Side-chain swaps in a nanobody against an XRE family regulator

The target was a DNA-binding XRE family transcriptional regulator from Bacillaceae, possibly a single domain of it.

Target sequence: MKELNNINEKLRYLRESNGLKSKFVAKKIGVSPGTYSEFETGKRNPRIEHLIVLRDLYNISLDDLFFNDIIAKRDLKQKECIS

Starting nanobody, numbered sequentially along the chain: QVQLQESGGGLVQAGGSLRLSCAASGSNFIIFNMGWYRQAPGKEREFVAGIGIRGGTRYADSVKGRFTISRDNAKNTVYLQMNSLKPEDTAVYYCAVYATPRDSSTGTYLPVTQYWGQGTQVTVSS

Computed backbone of the complex, before any changes:
Amino acid sequence: MKELNNINEKLRYLRESNGLKSKFVAKKIGVSPGTYSEFETGKRNPRIEHLIVLRDLYNISLDDLFFNDIIAKRDLKQKECIS
Amino acid sequence: QVQLQESGGGLVQAGGSLRLSCAASGSNFIIFNMGWYRQAPGKEREFVAGIGIRGGTRYADSVKGRFTISRDNAKNTVYLQMNSLKPEDTAVYYCAVYATPRDSSTGTYLPVTQYWGQGTQVTVSS
């Protein structure tokens, strides 16, 4: 399994694996689409307030953002509850 | 600013143990992830072990069962206990952290940045 090299690549992985557009994520964290693109390429680094919103958007832990691995998709059955 | 100081490297015979330490210092910062990387001569730097702010750990397959990472949040220090060392573990070991320093003049946190130590040599003789 490929390891990601840094948080910037992790952000791109998380967005793409969730089927989201850069413009949508940029709006969620309150930055321009250009600024968000720079977060993904590593030209700029996000601030903690951006990462807190992304943590909640992707429903992961803050630690999961900083590990360089591919995050296994969460088992949604535990959250959806049985009818 | 975050400064990292590694210690604990050295020369050890195969089968031996070493314990690396890395202390983070500076004014008014939050550390999120701490980890260890290594670079052997002629090879690219590779991940060894990492530990999150809540204690979750991750290891490279090559060191699983032999190396243990831990952290002491009160001391802003990460440790790597290396047991059953092999000549293949010979490398410069680097400490790295993700952290956000606080700008004391504005009271705001700077962008989250990865900081690196200077490295400590580990040499495992056969």

All structures and binding outcomes reported here were computed, and none was measured.

The first step swapped the nanobody's Phe32 to Trp, Asn33 to Phe and Pro111 to Val. The variant underperformed the starting design by a wide margin in silico, and the model could not place it reliably. In CDR1, Phe32 had rested against target Ile48 and Phe66, while Asn33 had hydrogen-bonded to the Phe66 backbone. Pro111, in CDR3, had lain against target Asn45 and Arg47. No single swap could be blamed, and the start remained the working design.

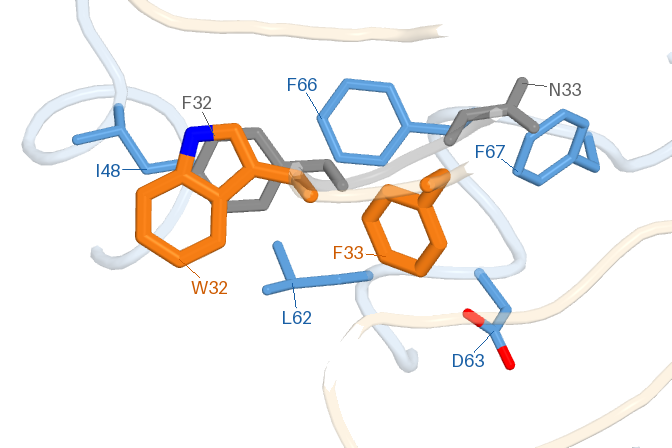
Phe32 to Trp and Asn33 to Phe near target Ile48, Phe66 and Phe67, with old side chains gray, new ones orange and target residues blue. Only one of the repeated predictions is pictured each time, with dashes for its possible hydrogen bonds; the text counts only contacts that most of the models share.

Swapping Ile53 to Lys, Arg54 to Trp and Pro111 to Ala gave a variant that was more likely to bind, by the model, and it became the working design. CDR2 positions 53 and 54 kept their backbone hydrogen bonds to target Asp63, and the nanobody's Gly55 and Gly56 added two more. Trp54 also packed against target Leu62 and Asp63, while Ala111 retained only the Asn45 contact. A loop wrapped more fully around the aspartate may account for the gain.

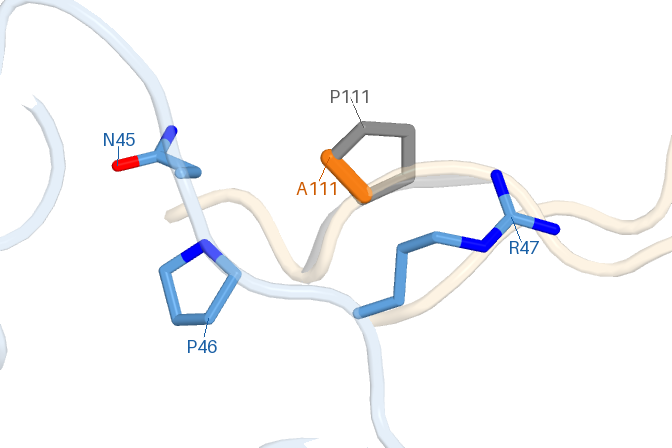
Pro111 to Ala beside target Asn45, Pro46 and Arg47.

Next came Gly52 to Ala, Arg58 to Leu and Leu110 to Arg, which heavily underperformed the working design in silico and were dropped. No dependable pose emerged. Arg58, in CDR2, had formed salt bridges with target Asp64 and Asp69 and packed against Phe67 and Ile71; leucine cannot supply that charge pairing. The other two positions had only grazed the target.

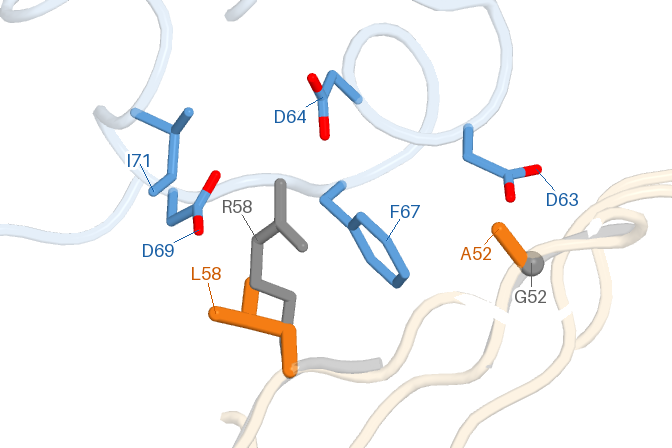
Arg58 to Leu and Gly52 to Ala, laid onto the earlier pose, near target Asp63, Asp64, Phe67 and Asp69.

With Gly52 to Glu, Gly56 to Tyr and Arg58 to Gly, the nanobody was far less likely to bind, by the model, and the swaps were discarded. Its placement was uncertain. The Arg58 salt bridges were again forfeited, and the glutamate would have brought negative charge near target Asp63, a plausible further penalty.

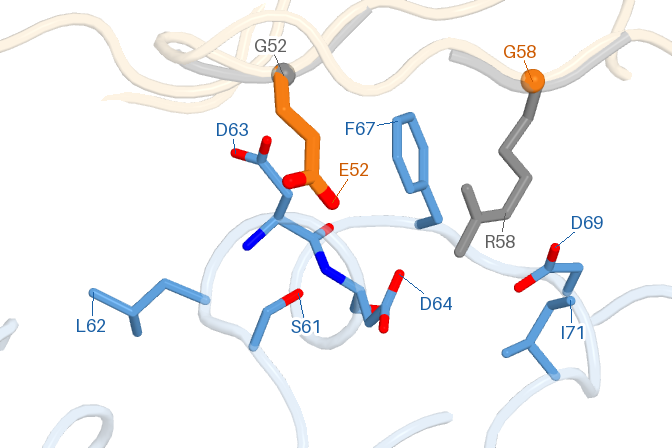
Arg58 to Gly and Gly52 to Glu, laid onto the earlier pose, near target Asp63, Asp64 and Asp69.

The fifth step swapped Lys53 to Ile, Trp54 to Gly and Ala111 to Gly. It underperformed in silico and was not kept. Positions 53 and 54 lost steady contact, Gly55 lost its bond to target Asp63, and Gly111 only brushed the target's Asn45 loop. Some packing was gained on target Phe67, but removing the tryptophan ring and adding flexible glycines may have loosened the fit.

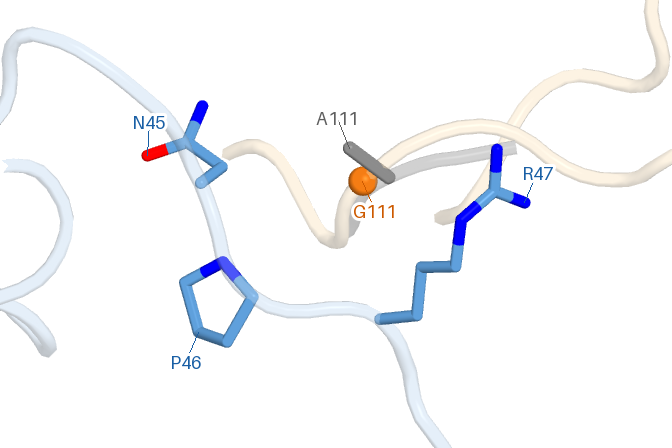
Ala111 to Gly beside target Asn45, Pro46 and Arg47.

In CDR3, Tyr98 to Asn was combined with Tyr109 to Trp. Binding became much less likely, by the model, so the working design stood. No pose was trustworthy. Tyr98 had hydrogen-bonded to the backbone of target Ile7 and packed against Ile7 and Phe66, a dual role that the short asparagine probably could not fill. Tyr109 had bonded to target Arg47 through its backbone.

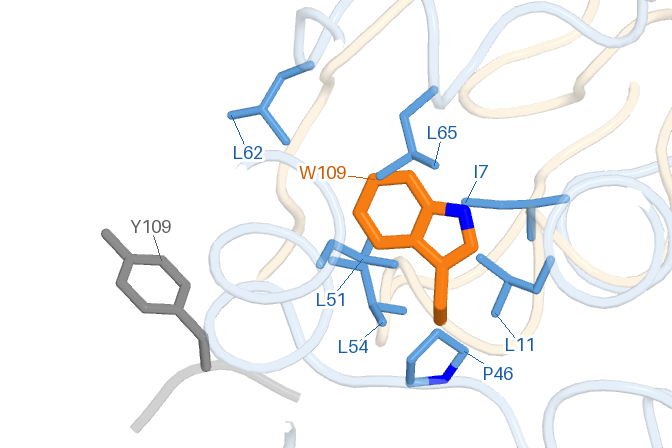
Tyr109 to Trp, laid onto the earlier pose, with target Ile7, Pro46 and Leu51.

Gly52 to His, Tyr98 to Met and Val112 to Glu together underperformed severely in silico and were set aside. The model found no convincing arrangement. Val112, in CDR3, had paired backbones with target Pro46 and packed against Arg47, Ile48, Leu51 and Phe66, largely nonpolar surroundings likely to disfavor a carboxylate. Methionine also lacked the hydroxyl of Tyr98.

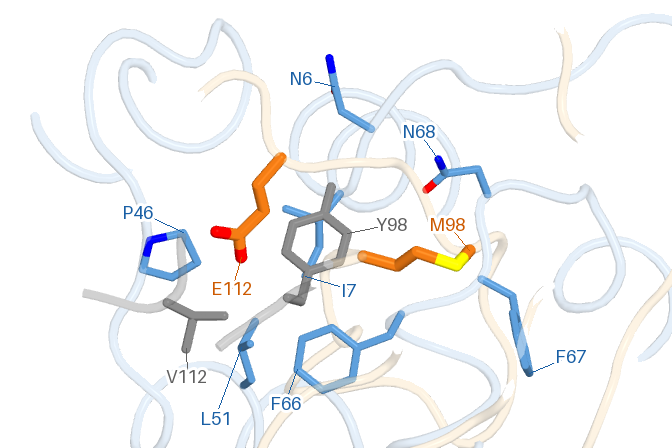
Val112 to Glu and Tyr98 to Met, laid onto the earlier pose, near target Ile7, Pro46, Leu51 and Phe66.

The following step made the swaps Phe32 to Ala, Tyr98 to Trp and Tyr109 to Gln. This variant was far less likely to bind, by the model, and was rejected. With no reliable pose, the cause could only be inferred: alanine removed a ring from target Ile48 and Phe66, and tryptophan altered the shape and hydrogen bonding of another ring on Phe66.

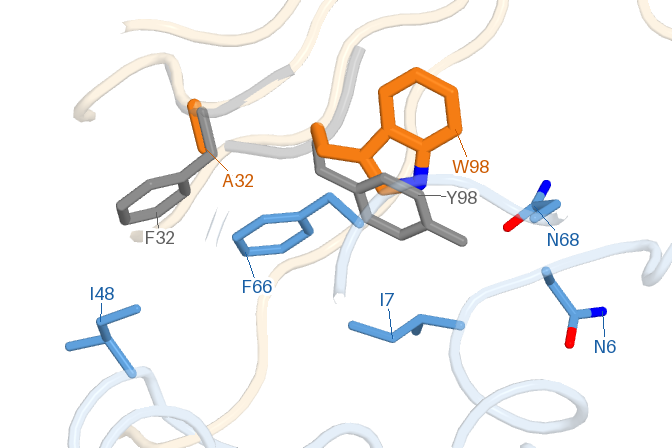
Tyr98 to Trp and Phe32 to Ala, laid onto the earlier pose, near target Ile7, Ile48 and Phe66.

Asn33 to Phe, Gly56 to Ser and Thr108 to Ile outperformed the working design in silico, and all three were carried forward. Phe33 gave up a hydrogen bond but packed against both target Phe66 and Phe67. Ser56 kept the backbone bond to target Asp63, added a side-chain bond to it, and packed against Asp63 and Phe67. Position 108 still only skimmed target Arg47. Either the new ring or the small hydroxyl could have helped. Phe33 had also appeared in the first step, so it was evidently not harmful in every combination.

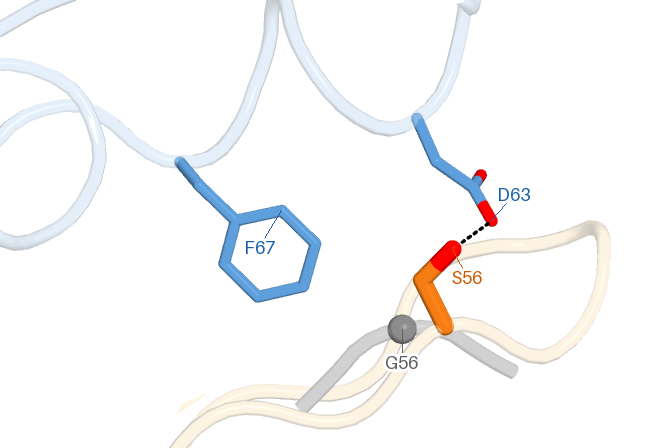
Gly56 to Ser beside target Asp63 and Phe67.

The tenth step swapped Gly52 to Leu and Thr113 to Leu. In silico it underperformed greatly, and it was dropped. Leu52 packed against target Asp63, Phe66 and Phe67, and Leu113 against Asn45. However, Lys53 and Trp54 lost their backbone bonds to Asp63, suggesting that a side chain at 52 displaced CDR2 from the aspartate.

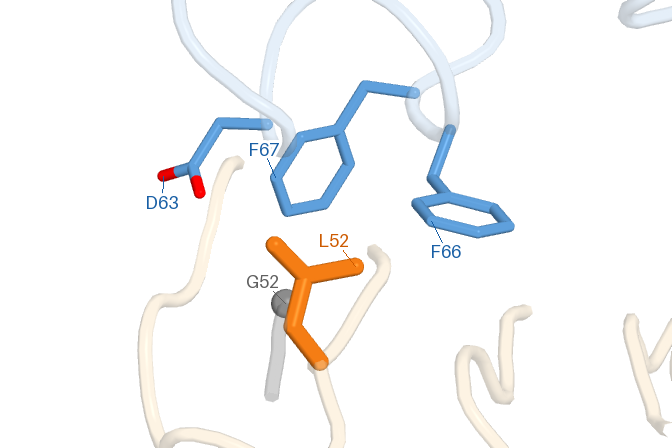
Gly52 to Leu beside target Asp63, Phe66 and Phe67.

Pairing Phe32 to Gln with Tyr98 to Asn made binding far less likely, by the model, and neither swap was retained. The pose shifted. Gln32 kept target Phe66 but lost Ile48, while Asn98 left Ile7 and hydrogen-bonded to Asn68 and the Phe66 backbone. The nanobody's Val112 also lost its pairing with target Pro46. New polar bonds apparently did not compensate for two missing rings.

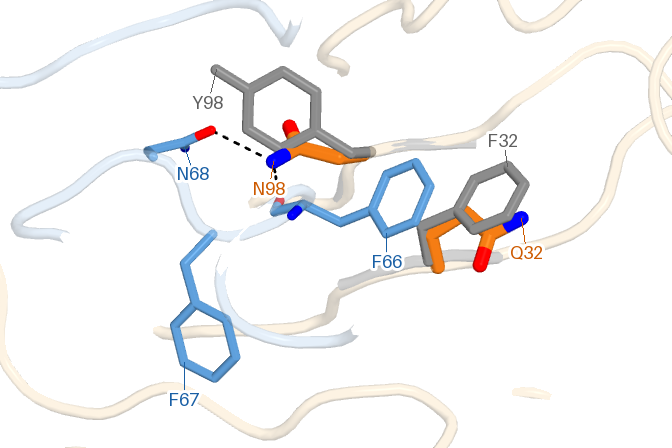
Tyr98 to Asn and Phe32 to Gln near target Phe66, Phe67 and Asn68, with the old nanobody laid onto the new pose.

Trp54 to Arg, Thr57 to Ile and Ala111 to Leu followed; they underperformed sharply in silico and were discarded. Arg54 held on to target Asp63 but lost Leu62, which the nanobody's Phe32 picked up. Ile57 made no steady contact, and Leu111 packed against target Asn45 as alanine had. These modest changes did not explain so large a decline.

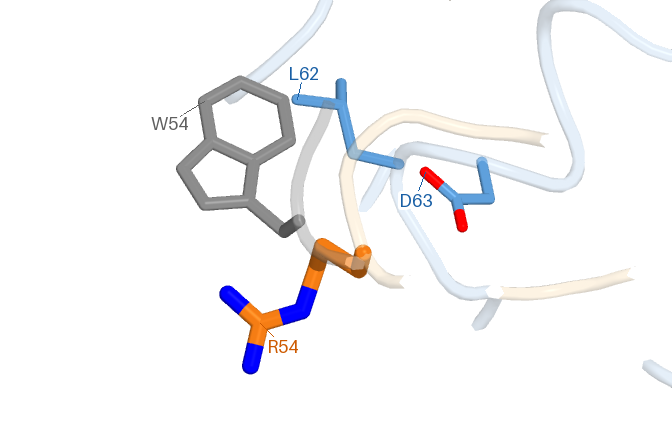
Trp54 to Arg beside target Leu62 and Asp63.

After Ile51 to Leu and Ser56 to Asn, the variant was less likely to bind, by the model, and the working design was unchanged. Position 51 remained at the fringe of target Phe67. Asn56 preserved both hydrogen bonds to target Asp63 but no longer packed against Phe67, so the smaller serine may have fitted better between the two.

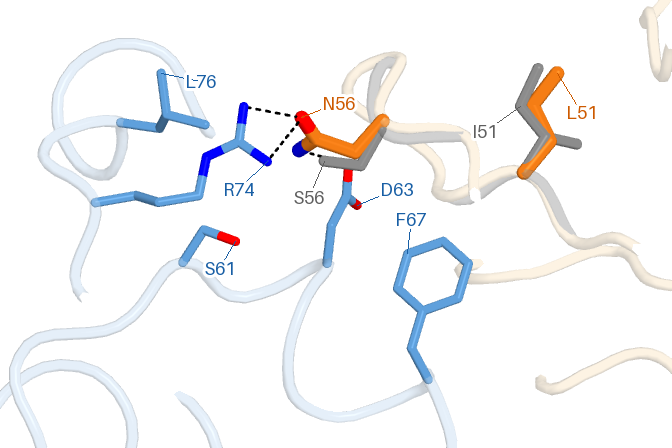
Ser56 to Asn and Ile51 to Leu near target Asp63 and Phe67, with the old nanobody laid onto the new pose.

The next variant carried Gly50 to Val, Gly55 to Leu and Tyr98 to Ala. It underperformed by a large margin in silico and was not adopted. No pose could be assigned with confidence. Alanine removed the ring and hydroxyl that had engaged target Ile7, and the added bulk may have distorted CDR2, where Gly55 had bonded to target Asp63.

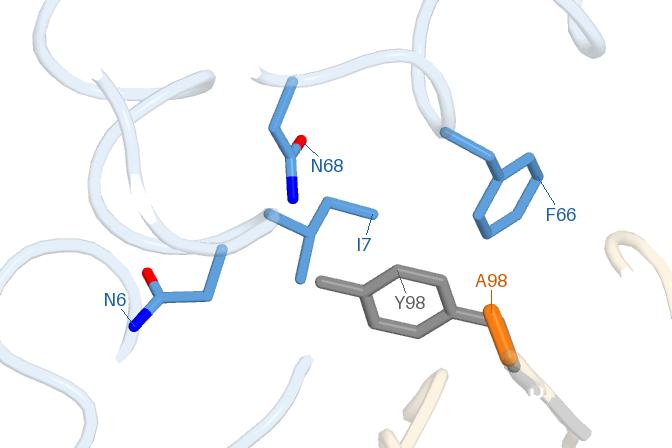
Tyr98 to Ala, laid onto the earlier pose, near target Ile7 and Phe66.

Phe32 to Tyr, Phe33 to Tyr and Gly52 to Ser left the nanobody less likely to bind, by the model, and were dropped. Both tyrosines reproduced the phenylalanine contacts. Ser52 hydrogen-bonded to target Asp63 and packed against Phe67, but Lys53 and Trp54 lost their backbone bonds to Asp63. The same loss had accompanied Leu52, hinting that even a small side chain here disturbed the loop.

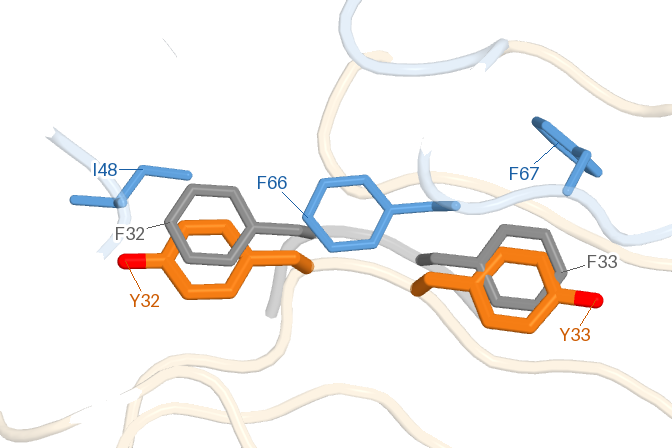
Phe32 to Tyr and Phe33 to Tyr near target Ile48, Phe66 and Phe67.

Two CDR3 swaps, Thr100 to Ser and Pro101 to Glu, outperformed the working design in silico and were incorporated into it. Neither position touched the target steadily before or after, and the only gain was packing of Val112 against target Arg47. The contacts offered little explanation, although an indirect effect on loop shape was possible.

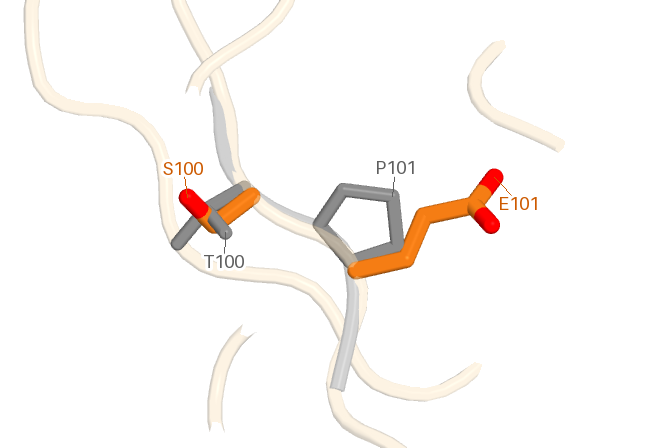
Thr100 to Ser and Pro101 to Glu, with no target residue close enough to be drawn.

Swapping Phe32 to Ile, Gly55 to Lys and Leu110 to Arg made the variant much less likely to bind, by the model, and it was set aside. Ile32 still packed against target Ile48 and Phe66, and Arg110 stayed peripheral to target Arg47. Lys55 lost the backbone bond to target Asp63 despite its complementary charge, suggesting that backbone geometry mattered more there.

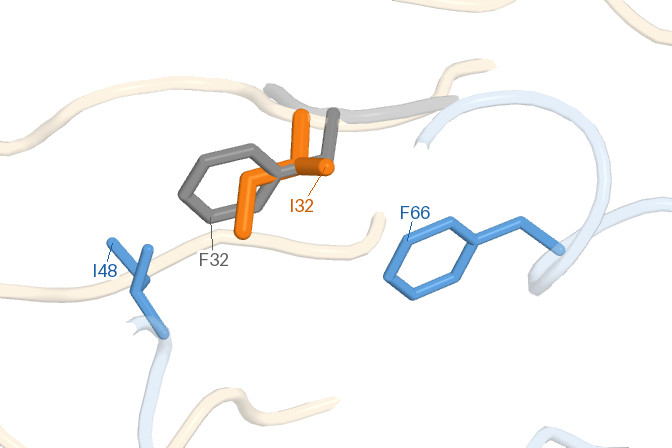
Phe32 to Ile beside target Ile48 and Phe66.

Trp54 to Arg together with Ser56 to Arg underperformed strongly in silico, leaving the working design in place. The pose moved, and Arg54 lost steady contact. Arg56 formed a salt bridge with target Asp64 and a hydrogen bond with Ser61, but positions 53 through 56 all lost their backbone bonds to Asp63. The new charge pair was apparently a poor exchange for that network.

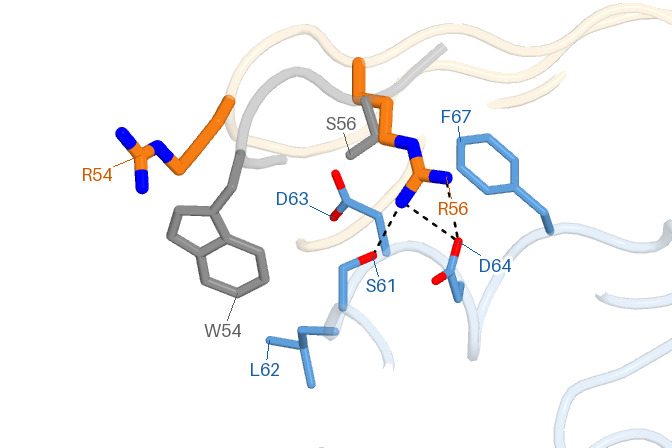
Ser56 to Arg and Trp54 to Arg near target Ser61, Asp63, Asp64 and Phe67.

In the nineteenth step, Gly50 to Leu, Gly55 to Leu and Tyr59 to Phe were combined. By the model, the variant was far less likely to bind, and it was rejected. Its pose was unresolved. Gly50 and Tyr59 had made only glancing contact with target Phe67 and Ile71, respectively. Crowding near Phe67 or disruption of the Gly55 bond to target Asp63 could have been responsible.

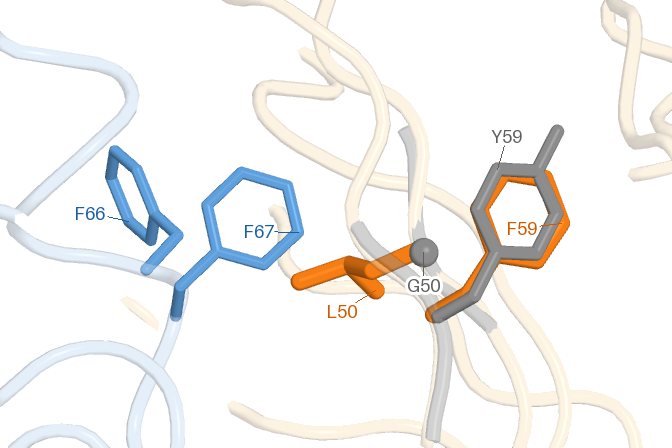
Gly50 to Leu and Tyr59 to Phe, laid onto the earlier pose, near target Phe66 and Phe67.

The best design overall came from the sixteenth step. It far outperformed the start in silico, with a confidently predicted interface, and carried Asn33 to Phe, Ile53 to Lys, Arg54 to Trp, Gly56 to Ser, Thr100 to Ser, Pro101 to Glu, Thr108 to Ile and Pro111 to Ala.

Final sequence: QVQLQESGGGLVQAGGSLRLSCAASGSNFIIFFMGWYRQAPGKEREFVAGIGKWGSTRYADSVKGRFTISRDNAKNTVYLQMNSLKPEDTAVYYCAVYASERDSSTGIYLAVTQYWGQGTQVTVSS

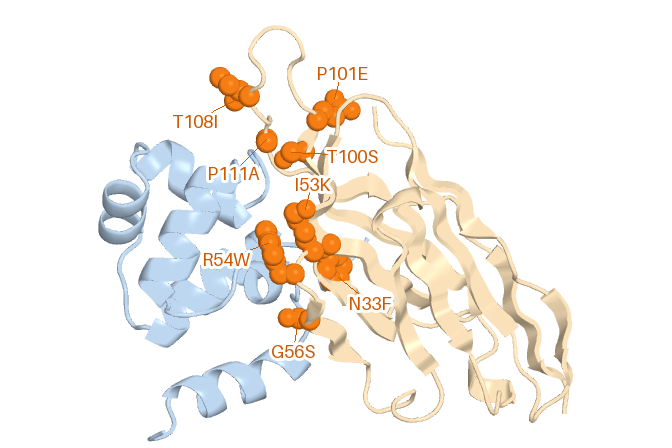
The whole final complex, with the target pale blue, the nanobody pale orange and side chains that differ from the start as orange spheres.

Because swaps were always made in groups, preferences at single positions remain inferences. The predictions favored covering the target's nonpolar Ile7, Ile48, Phe66 and Phe67 with the nanobody's Phe32, Phe33, framework Phe47, Tyr98 and Val112, with Tyr98 and Val112 also hydrogen-bonding to the target backbone. At target Asp63, they favored backbone bonds from nanobody positions 53 through 56, with a large aromatic at 54 against target Leu62 and a small hydroxyl at 56. A positive side chain at 58 suited target Asp64, and alanine at 111 sufficed against target Asn45.

The predictions disfavored every variant that replaced the nanobody's Phe32, Tyr98 or Arg58, or added a side chain at Gly50, Gly52 or Gly55. They also argued against a charge at 112 and against new packing or salt bridges gained at the expense of the backbone bonds to target Asp63.